The starting design is a 113-residue nanobody (VHH) modelled against a plasmid partition protein from Borreliaceae, whose sequence here may cover only one domain.

Target sequence: MRMIEGYSFYKVSEAQEILKNKFDYKITKSHLRYKLEVFECYIRIGNIMMIPEDFLKYLTLSLVLFKKNEKYKIEIKKEIKEKMPKFRELIKKG

Starting design: DVQLVESGGGLVQPGGSLRLSCAASESISRYPYMAWYRQGPGEQRELVAVIVGDDFAFYADSVKGRFTISRDNAKNMVYLLMSNLRPEDTAVYYCNRFPDAPWGQGTQVTVSS

Predicted starting complex, target first:
Amino acid sequence: MRMIEGYSFYKVSEAQEILKNKFDYKITKSHLRYKLEVFECYIRIGNIMMIPEDFLKYLTLSLVLFKKNEKYKIEIKKEIKEKMPKFRELIKKG
Amino acid sequence: DVQLVESGGGLVQPGGSLRLSCAASESISRYPYMAWYRQGPGEQRELVAVIVGDDFAFYADSVKGRFTISRDNAKNMVYLLMSNLRPEDTAVYYCNRFPDAPWGQGTQVTVSS
């Protein structure tokens, strides 16, 4: 986990553990990487995907709560895209 | 399973405000999702808002900017603050713990002049 100005950022392995332990959702790292690509909810630094905590919460809404609902998937992707510039700026500073 | 009792509904004029309350029969601190749904006359139940953890909220487009979901784990309460109410917000409102909690009786909100 990395913290920048009070915001938490996770690696894929950390996000996998959070999904399993906090949200009771088992997913392989491979499948999680695929979902991260689908939702575009990460920032890449070199070879590492870094996931802002808020985007992990959006991802859990789509995967766990709304898993078959395309309307909410579209809405979640829109909110991620709107908020992404803030987290890209935070990563540049940190 | 947890039992949830909704309250705070009533008759209100367009543009008015209400705060709905949801009392839980047991601690809700371990539940990552708490939500409000609504069902209008002849309609299917639809999501209004969900709170993830303590303070991360997601809203249906129809209520964004007007409604605020919150939770108080110490009091085992979930709230829905509704403002700038419209006639189309008229519905029975239900609190729920995702995914499998039984539905309560709900609380009626009627927005009418």

All structures and binding outcomes here are computed predictions, with no experiment behind them. Residues are numbered sequentially along each chain, not by an antibody scheme.

The binder sits on a largely helical face of the target. From CDR1, P32 and Y33 lie against target F23. From CDR2, V50, V52 and F58 gather around target L61, with F56 alongside, while F98 of CDR3 covers target V64 and L65. The framework also takes part: L47 touches target F66 and Y72, K64 forms a salt bridge with target E79, and D61 lies near the like-charged target E75. Each variant is made from the parent, the best design so far, and replaces it only if predicted to bind better.

## Variant 1: Y33L

Binder Y33 touches target F23, L61 and V64 and hydrogen-bonds to T60, including its backbone. With Y33L in place, the binder is predicted to bind about as well as the parent, and the replacement is not kept. Leucine retains only target F23, while binder F58 loses target E79 and binder F98 loses target L65. That so much can go at no clear cost suggests the tyrosine's hydrogen bonds are dispensable.

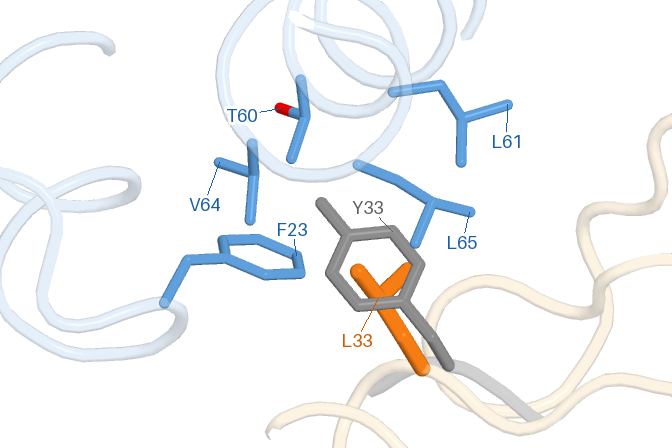
Y33L beside target F23, T60, L61 and V64, with the old side chain gray, the new one orange and target residues blue. In every panel, a dashed line is a polar contact in that particular model; the description keeps to bonds found in a majority of the models.

## Variant 2: Y33W

Y33W puts a larger ring system where tyrosine meets target F23, T60, L61 and V64. In terms of predicted binding, it is a large step backward from the parent. The variant has no reliable placement on the target, possibly because the rigid indole is too bulky for this space.

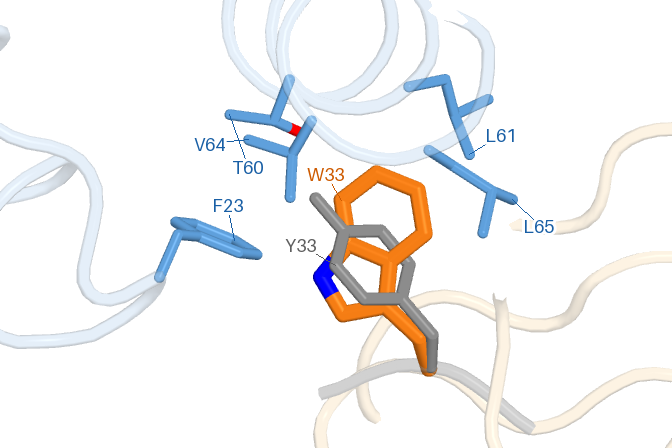
Y33W laid onto the parent's pose, near target F23, T60, L61 and V64.

## Variant 3: F56K

Binder F56 rests against target D54, K57 and Y58. With F56K installed, the design is expected to prove a far inferior binder. No dependable bound arrangement emerges. Lysine could in principle pair with target D54, but it gives up the flat ring and brings a positive charge near target K57, either of which may hurt.

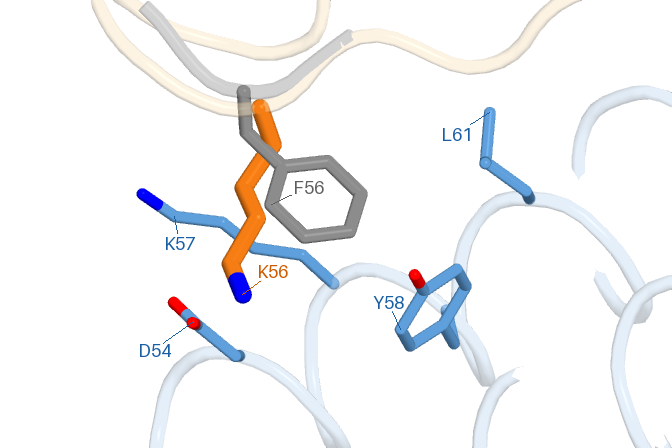
F56K superimposed on the parent's pose, with target D54, K57 and Y58.

## Variant 4: F56W

F56W enlarges the ring that lies on target D54, K57 and Y58. Engineered into the parent, it loosens modelled binding. The binder shifts, and tryptophan touches target Y58, L61, I76 and E79, hydrogen-bonding to the last. Binder P32 and Y33 pick up target K57, but binder P32, Y33 and V50 lose target F23, V64 and L65, respectively. The indole seems to find a different seat at the expense of hydrophobic packing elsewhere.

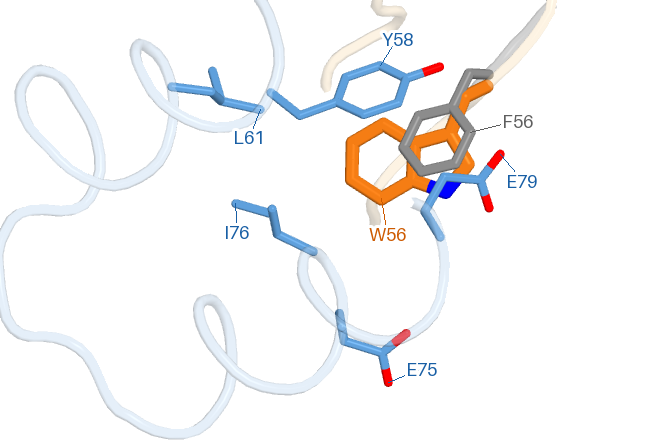
F56W with the parent laid onto the new pose, showing target Y58, L61, I76 and E79.

## Variant 5: F56E

F56E offers target D54, K57 and Y58 an acid in place of the phenyl ring they touch. Here, predicted binding gets much worse. The complex cannot be placed with confidence. Loss of ring packing and repulsion from target D54 plausibly outweigh any attraction to target K57.

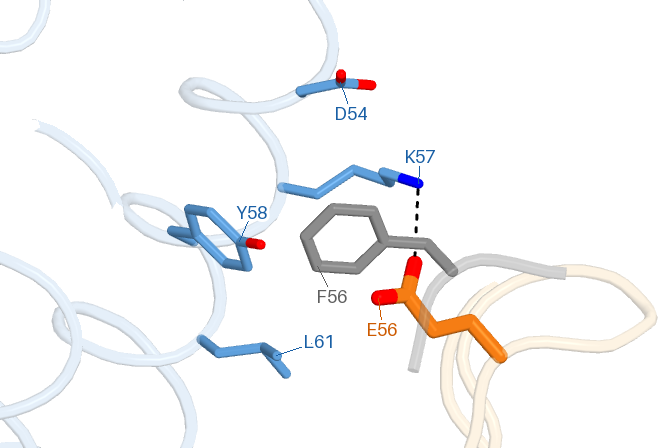
F56E beside target D54, K57, Y58 and L61.

## Variant 6: F58R

Binder F58 nestles among target L61, F66, Y72, I76 and E79. With F58R in place, the binder is predicted to bind far worse. Its position on the target becomes uncertain. Although target E79 is a possible partner for arginine, the site is mostly hydrophobic and probably penalizes a buried charge.

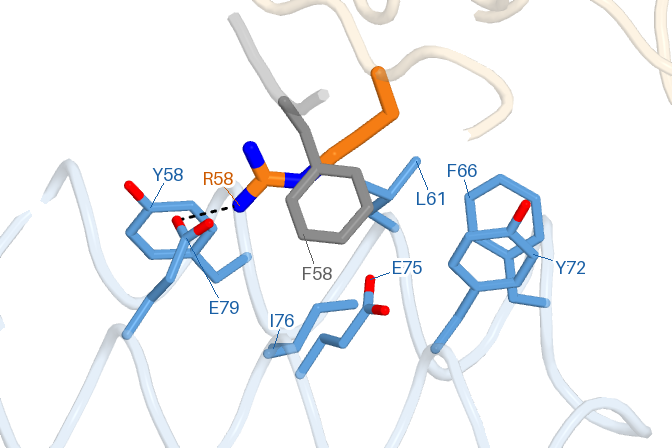
F58R among target L61, F66, Y72, I76 and E79.

## Variant 7: P32L

Binder P32 leans on target F23. For computed binding, P32L is a step backward from the parent. No trustworthy pose is available to explain why. Proline restricts the backbone, so it may hold CDR1 in a useful shape while presenting a compact surface to the target's ring.

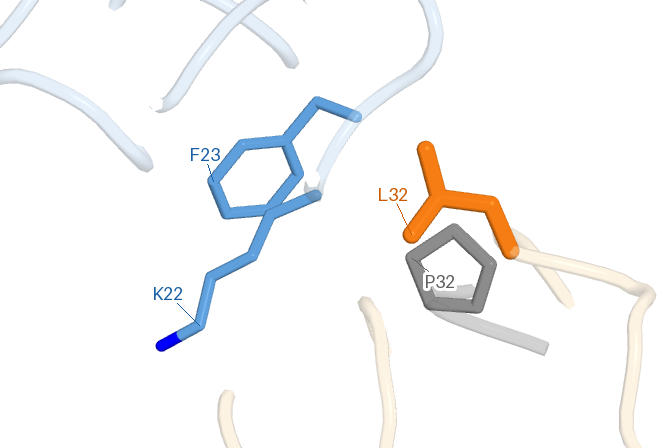
P32L next to target K22 and F23.

## Variant 8: F58I

F58I keeps a hydrophobic side chain where the ring meets target L61, F66, Y72, I76 and E79. With it installed, the design is expected to be a much poorer binder. It finds no well-defined seat. Hydrophobicity alone appears insufficient, perhaps because a short, branched chain cannot span the surface that phenylalanine covers.

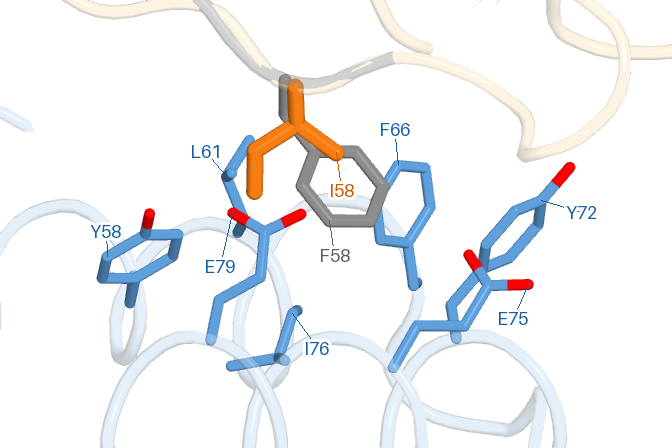
F58I laid onto the parent's pose, among target L61, F66, Y72 and I76.

## Variant 9: F58D

F58D replaces the same ring, bordered by target L61, F66, Y72, I76 and E79, with a small acid. Introduced into the parent, it sharply weakens predicted binding. The bound geometry is unresolved. Aspartate would likely leave the hydrophobic patch uncovered and add negative charge near target E75 and E79.

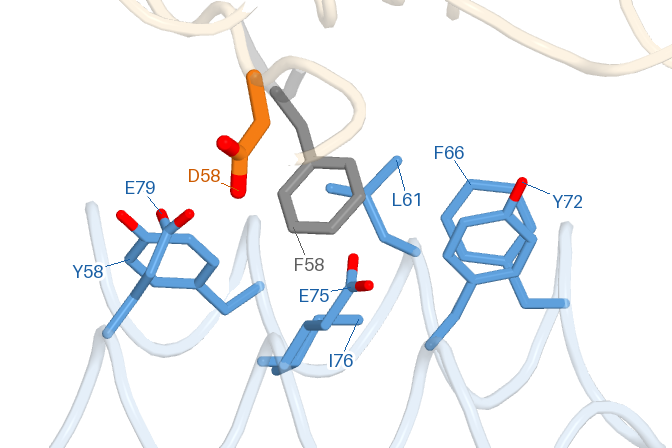
F58D superimposed on the parent's pose, with target L61, E75, I76 and E79.

## Variant 10: F98G

Binder F98 covers target V64 and L65, and F98G removes its side chain altogether. With this replacement, modelled binding gets worse. Glycine makes no lasting contact. Binder V52 gains target T60 and binder F58 gains target L65, but binder Y33, L47 and V50 lose target F23, F66 and L65, respectively. The ring's packing is apparently surrendered without enough in return, and glycine may also make CDR3 more mobile.

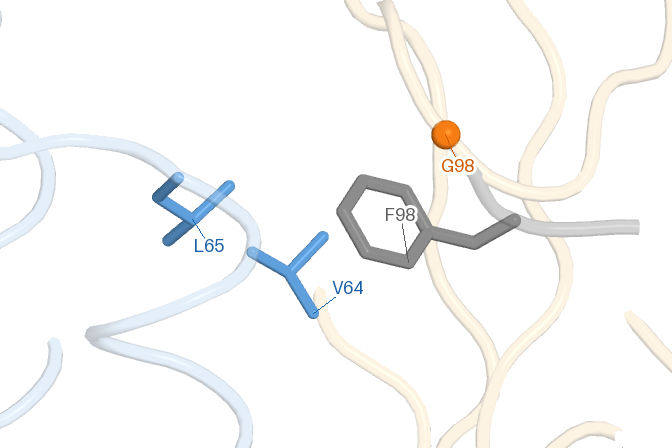
F98G beside target V64 and L65.

## Variant 11: F56Y

F56Y adds just a hydroxyl to the ring that touches target D54, K57 and Y58. With it in place, the binder is predicted to bind much more weakly. No convincing complex results, and the parent's contacts do not explain so large an effect. The ring's tip may have no room or partner for a polar group.

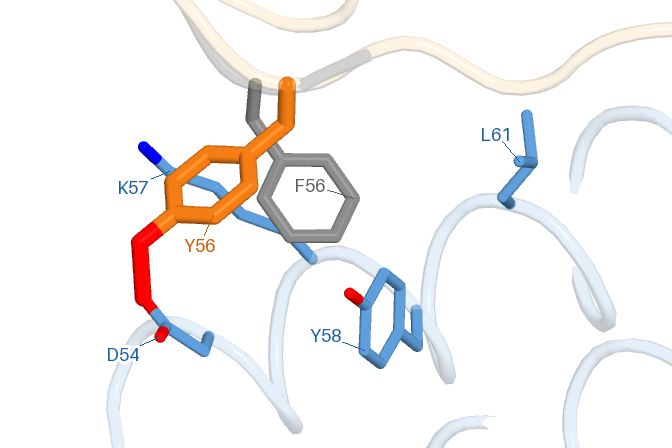
F56Y near target D54, K57, Y58 and L61.

## Variant 12: F58N

F58N sets a neutral amide where phenylalanine contacts target L61, F66, Y72, I76 and E79. In terms of expected binding, it falls far behind the parent. The binder has no settled placement. Since asparagine is uncharged, this points to the missing ring, beyond any charge penalty, as the likely problem.

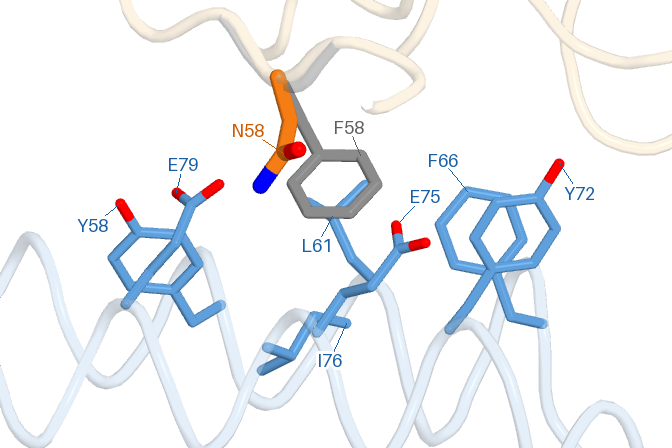
F58N laid onto the parent's pose, with target L61, F66, Y72 and I76.

## Variant 13: F58W

F58W brings a larger aromatic to the site lined by target L61, F66, Y72, I76 and E79. With it installed, the design is predicted to prove an inferior binder. Tryptophan keeps all of those neighbors except E79, and it costs less than the nonaromatic replacements do. The site seems to favor a ring, with phenylalanine the closer fit.

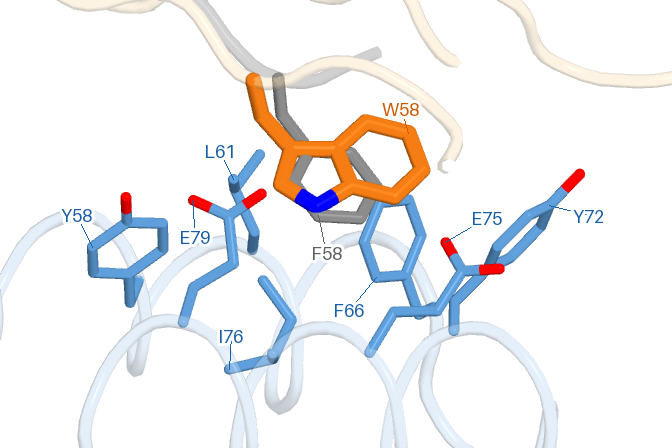
F58W among target L61, F66, Y72, I76 and E79.

## Variant 14: Y33V

Y33V shortens the side chain that reaches target F23, T60, L61 and V64. Built into the parent, it loosens computed binding. Valine only grazes target F23 and L65, and binder F58 loses target E79. Given that leucine is tolerated, valine probably falls short in reach.

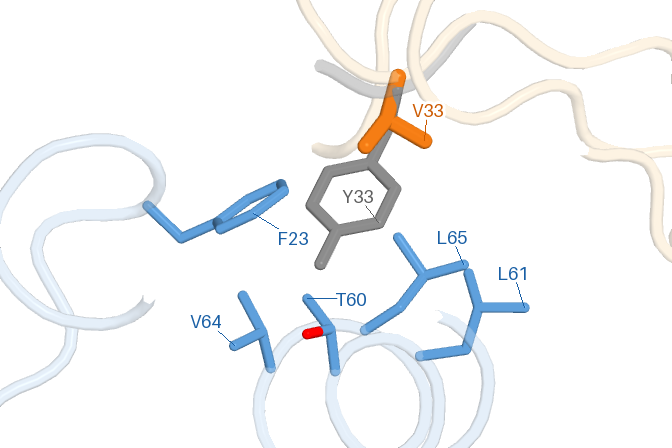
Y33V beside target F23, T60, V64 and L65.

## Variant 15: Y33A

Y33A leaves only a methyl group where tyrosine engages target F23, T60, L61 and V64. Predicted binding gets far worse, so the starting design remains the parent. No reliable pose is found. The decline from leucine through valine to alanine suggests that this position needs a minimum of bulk, while tryptophan appears to exceed the upper limit.

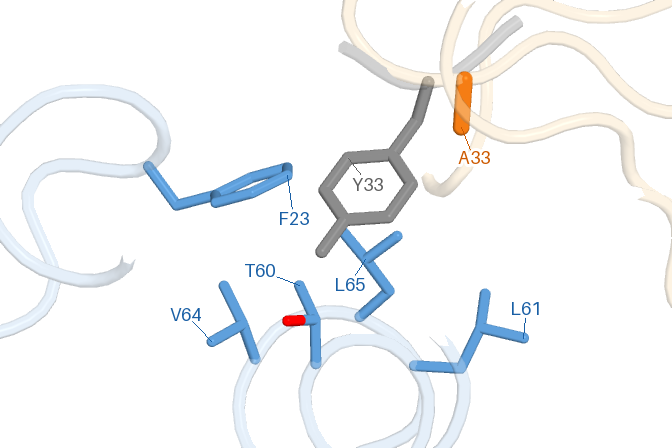
Y33A superimposed on the parent's pose, near target F23, T60, L61 and V64.

## Variant 16: F98R

F98R exchanges the ring on target V64 and L65 for a long, charged side chain. With it in place, the binder is predicted to bind better, and this variant becomes the parent.

Arginine itself only brushes target L63, but the binder shifts. Framework Y37 now hydrogen-bonds to the backbone of target V64 and lies against target F66, and binder Y33 gains target L63. Binder Y33, L47 and V50 lose target F23, F66 and L65, respectively. F98G suffers those same losses without recruiting Y37, so the benefit probably comes from the new seating more than from any direct grip by arginine.

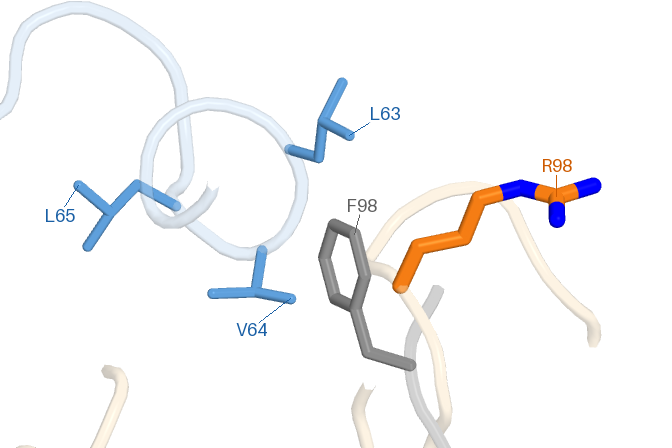
F98R beside target L63, V64 and L65.

## Variant 17: P32Y

In the new parent, binder P32 still touches target F23. In terms of predicted binding, P32Y is a major step backward and is not kept. Tyrosine reaches target K22 as well as F23, and salt bridges form from binder D61 to target K71 and from binder K64 to target E75. However, binder E46 loses its salt bridge to target K71, binder L47 its backbone hydrogen bond to target Y72, and binder V50 its contact with target L61. The new pairings seem a poor trade, and, as with P32L, losing proline's compact, constrained shape may matter.

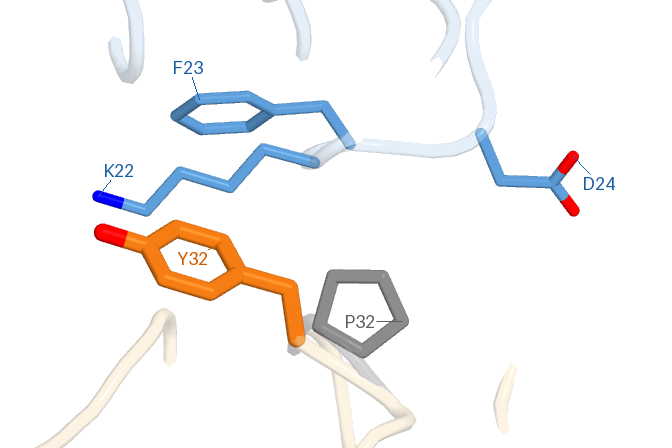
P32Y next to target K22, F23 and D24.

## Variant 18: Y33L with R98 present

In the parent carrying F98R, binder Y33 touches target L63 and V64 and no longer hydrogen-bonds to T60. With Y33L installed, the design is expected to prove a far superior binder, and it becomes the parent.

Leucine keeps target L63 and V64 and adds T60, while binder A35 also comes against target V64. A plausible reading is that the smaller, nonpolar side chain lets the shifted surfaces close together. The same replacement makes little difference in the starting design, so its predicted value depends on F98R.

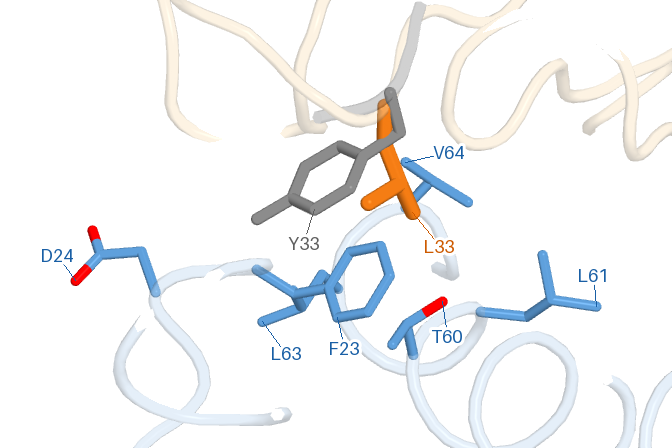
Y33L among target F23, T60, L63 and V64.

## Variant 19: F56N

Binder F56 still lies on target D54, K57 and Y58, and F56N trades it for a small amide. Engineered into the parent, the replacement greatly loosens predicted binding and is dropped. The variant has no dependable pose, which suggests that the gains elsewhere have not made this ring expendable.

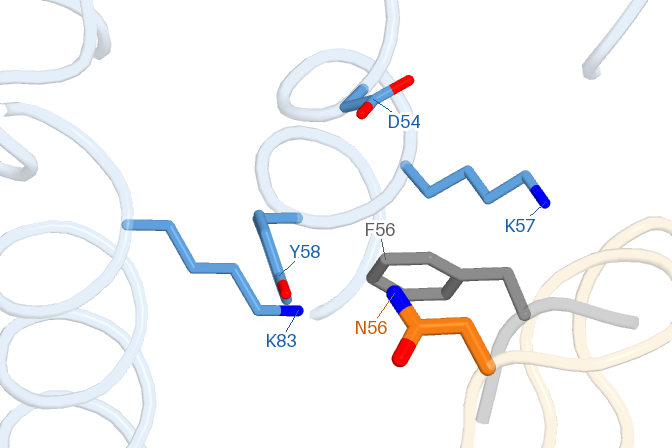
F56N near target D54, K57, Y58 and K83.

## The resulting design

The best design overall is Y33L/F98R, from variant 18. It has a confidently modelled interface and is predicted to bind far better than the start.

Final sequence: DVQLVESGGGLVQPGGSLRLSCAASESISRYPLMAWYRQGPGEQRELVAVIVGDDFAFYADSVKGRFTISRDNAKNMVYLLMSNLRPEDTAVYYCNRRPDAPWGQGTQVTVSS

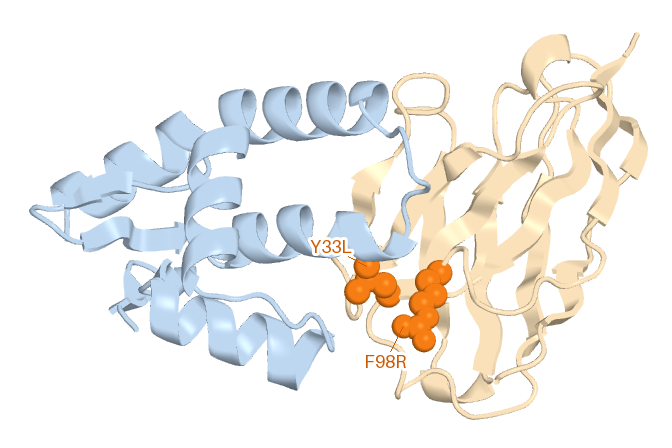
The whole final complex, with the target pale blue, the binder pale orange and the changed side chains, L33 and R98, as orange spheres.

The predictions favor a binder that covers the target's largely hydrophobic stretch from T60 to F66 and keeps both CDR2 phenylalanines. Binder F56 lies on target D54, K57 and Y58, and binder F58 on target L61, E75, I76 and E79. Despite those charged neighbors, charged and small polar replacements fare very badly, and the other hydrophobic or aromatic side chains tried also lose ground. In CDR1, proline is preferred at binder position 32, against target F23. Position 33 does best with leucine once R98 is present, whereas valine, alanine and tryptophan are all disfavored in the starting design.

At binder position 98, arginine is favored and glycine is not, apparently because of how the whole nanobody settles. In the final pose, binder L33, A35, L47, V50 and P99 surround target V64, and binder Y37, R45, P99 and W103 meet target F66. Binder Y37 hydrogen-bonds to the target backbone, and binder E46 and K64 pair with target K71 and E79. The framework contacts are untested by replacement but look worth preserving. After any shift in pose, a previously neutral replacement deserves another look.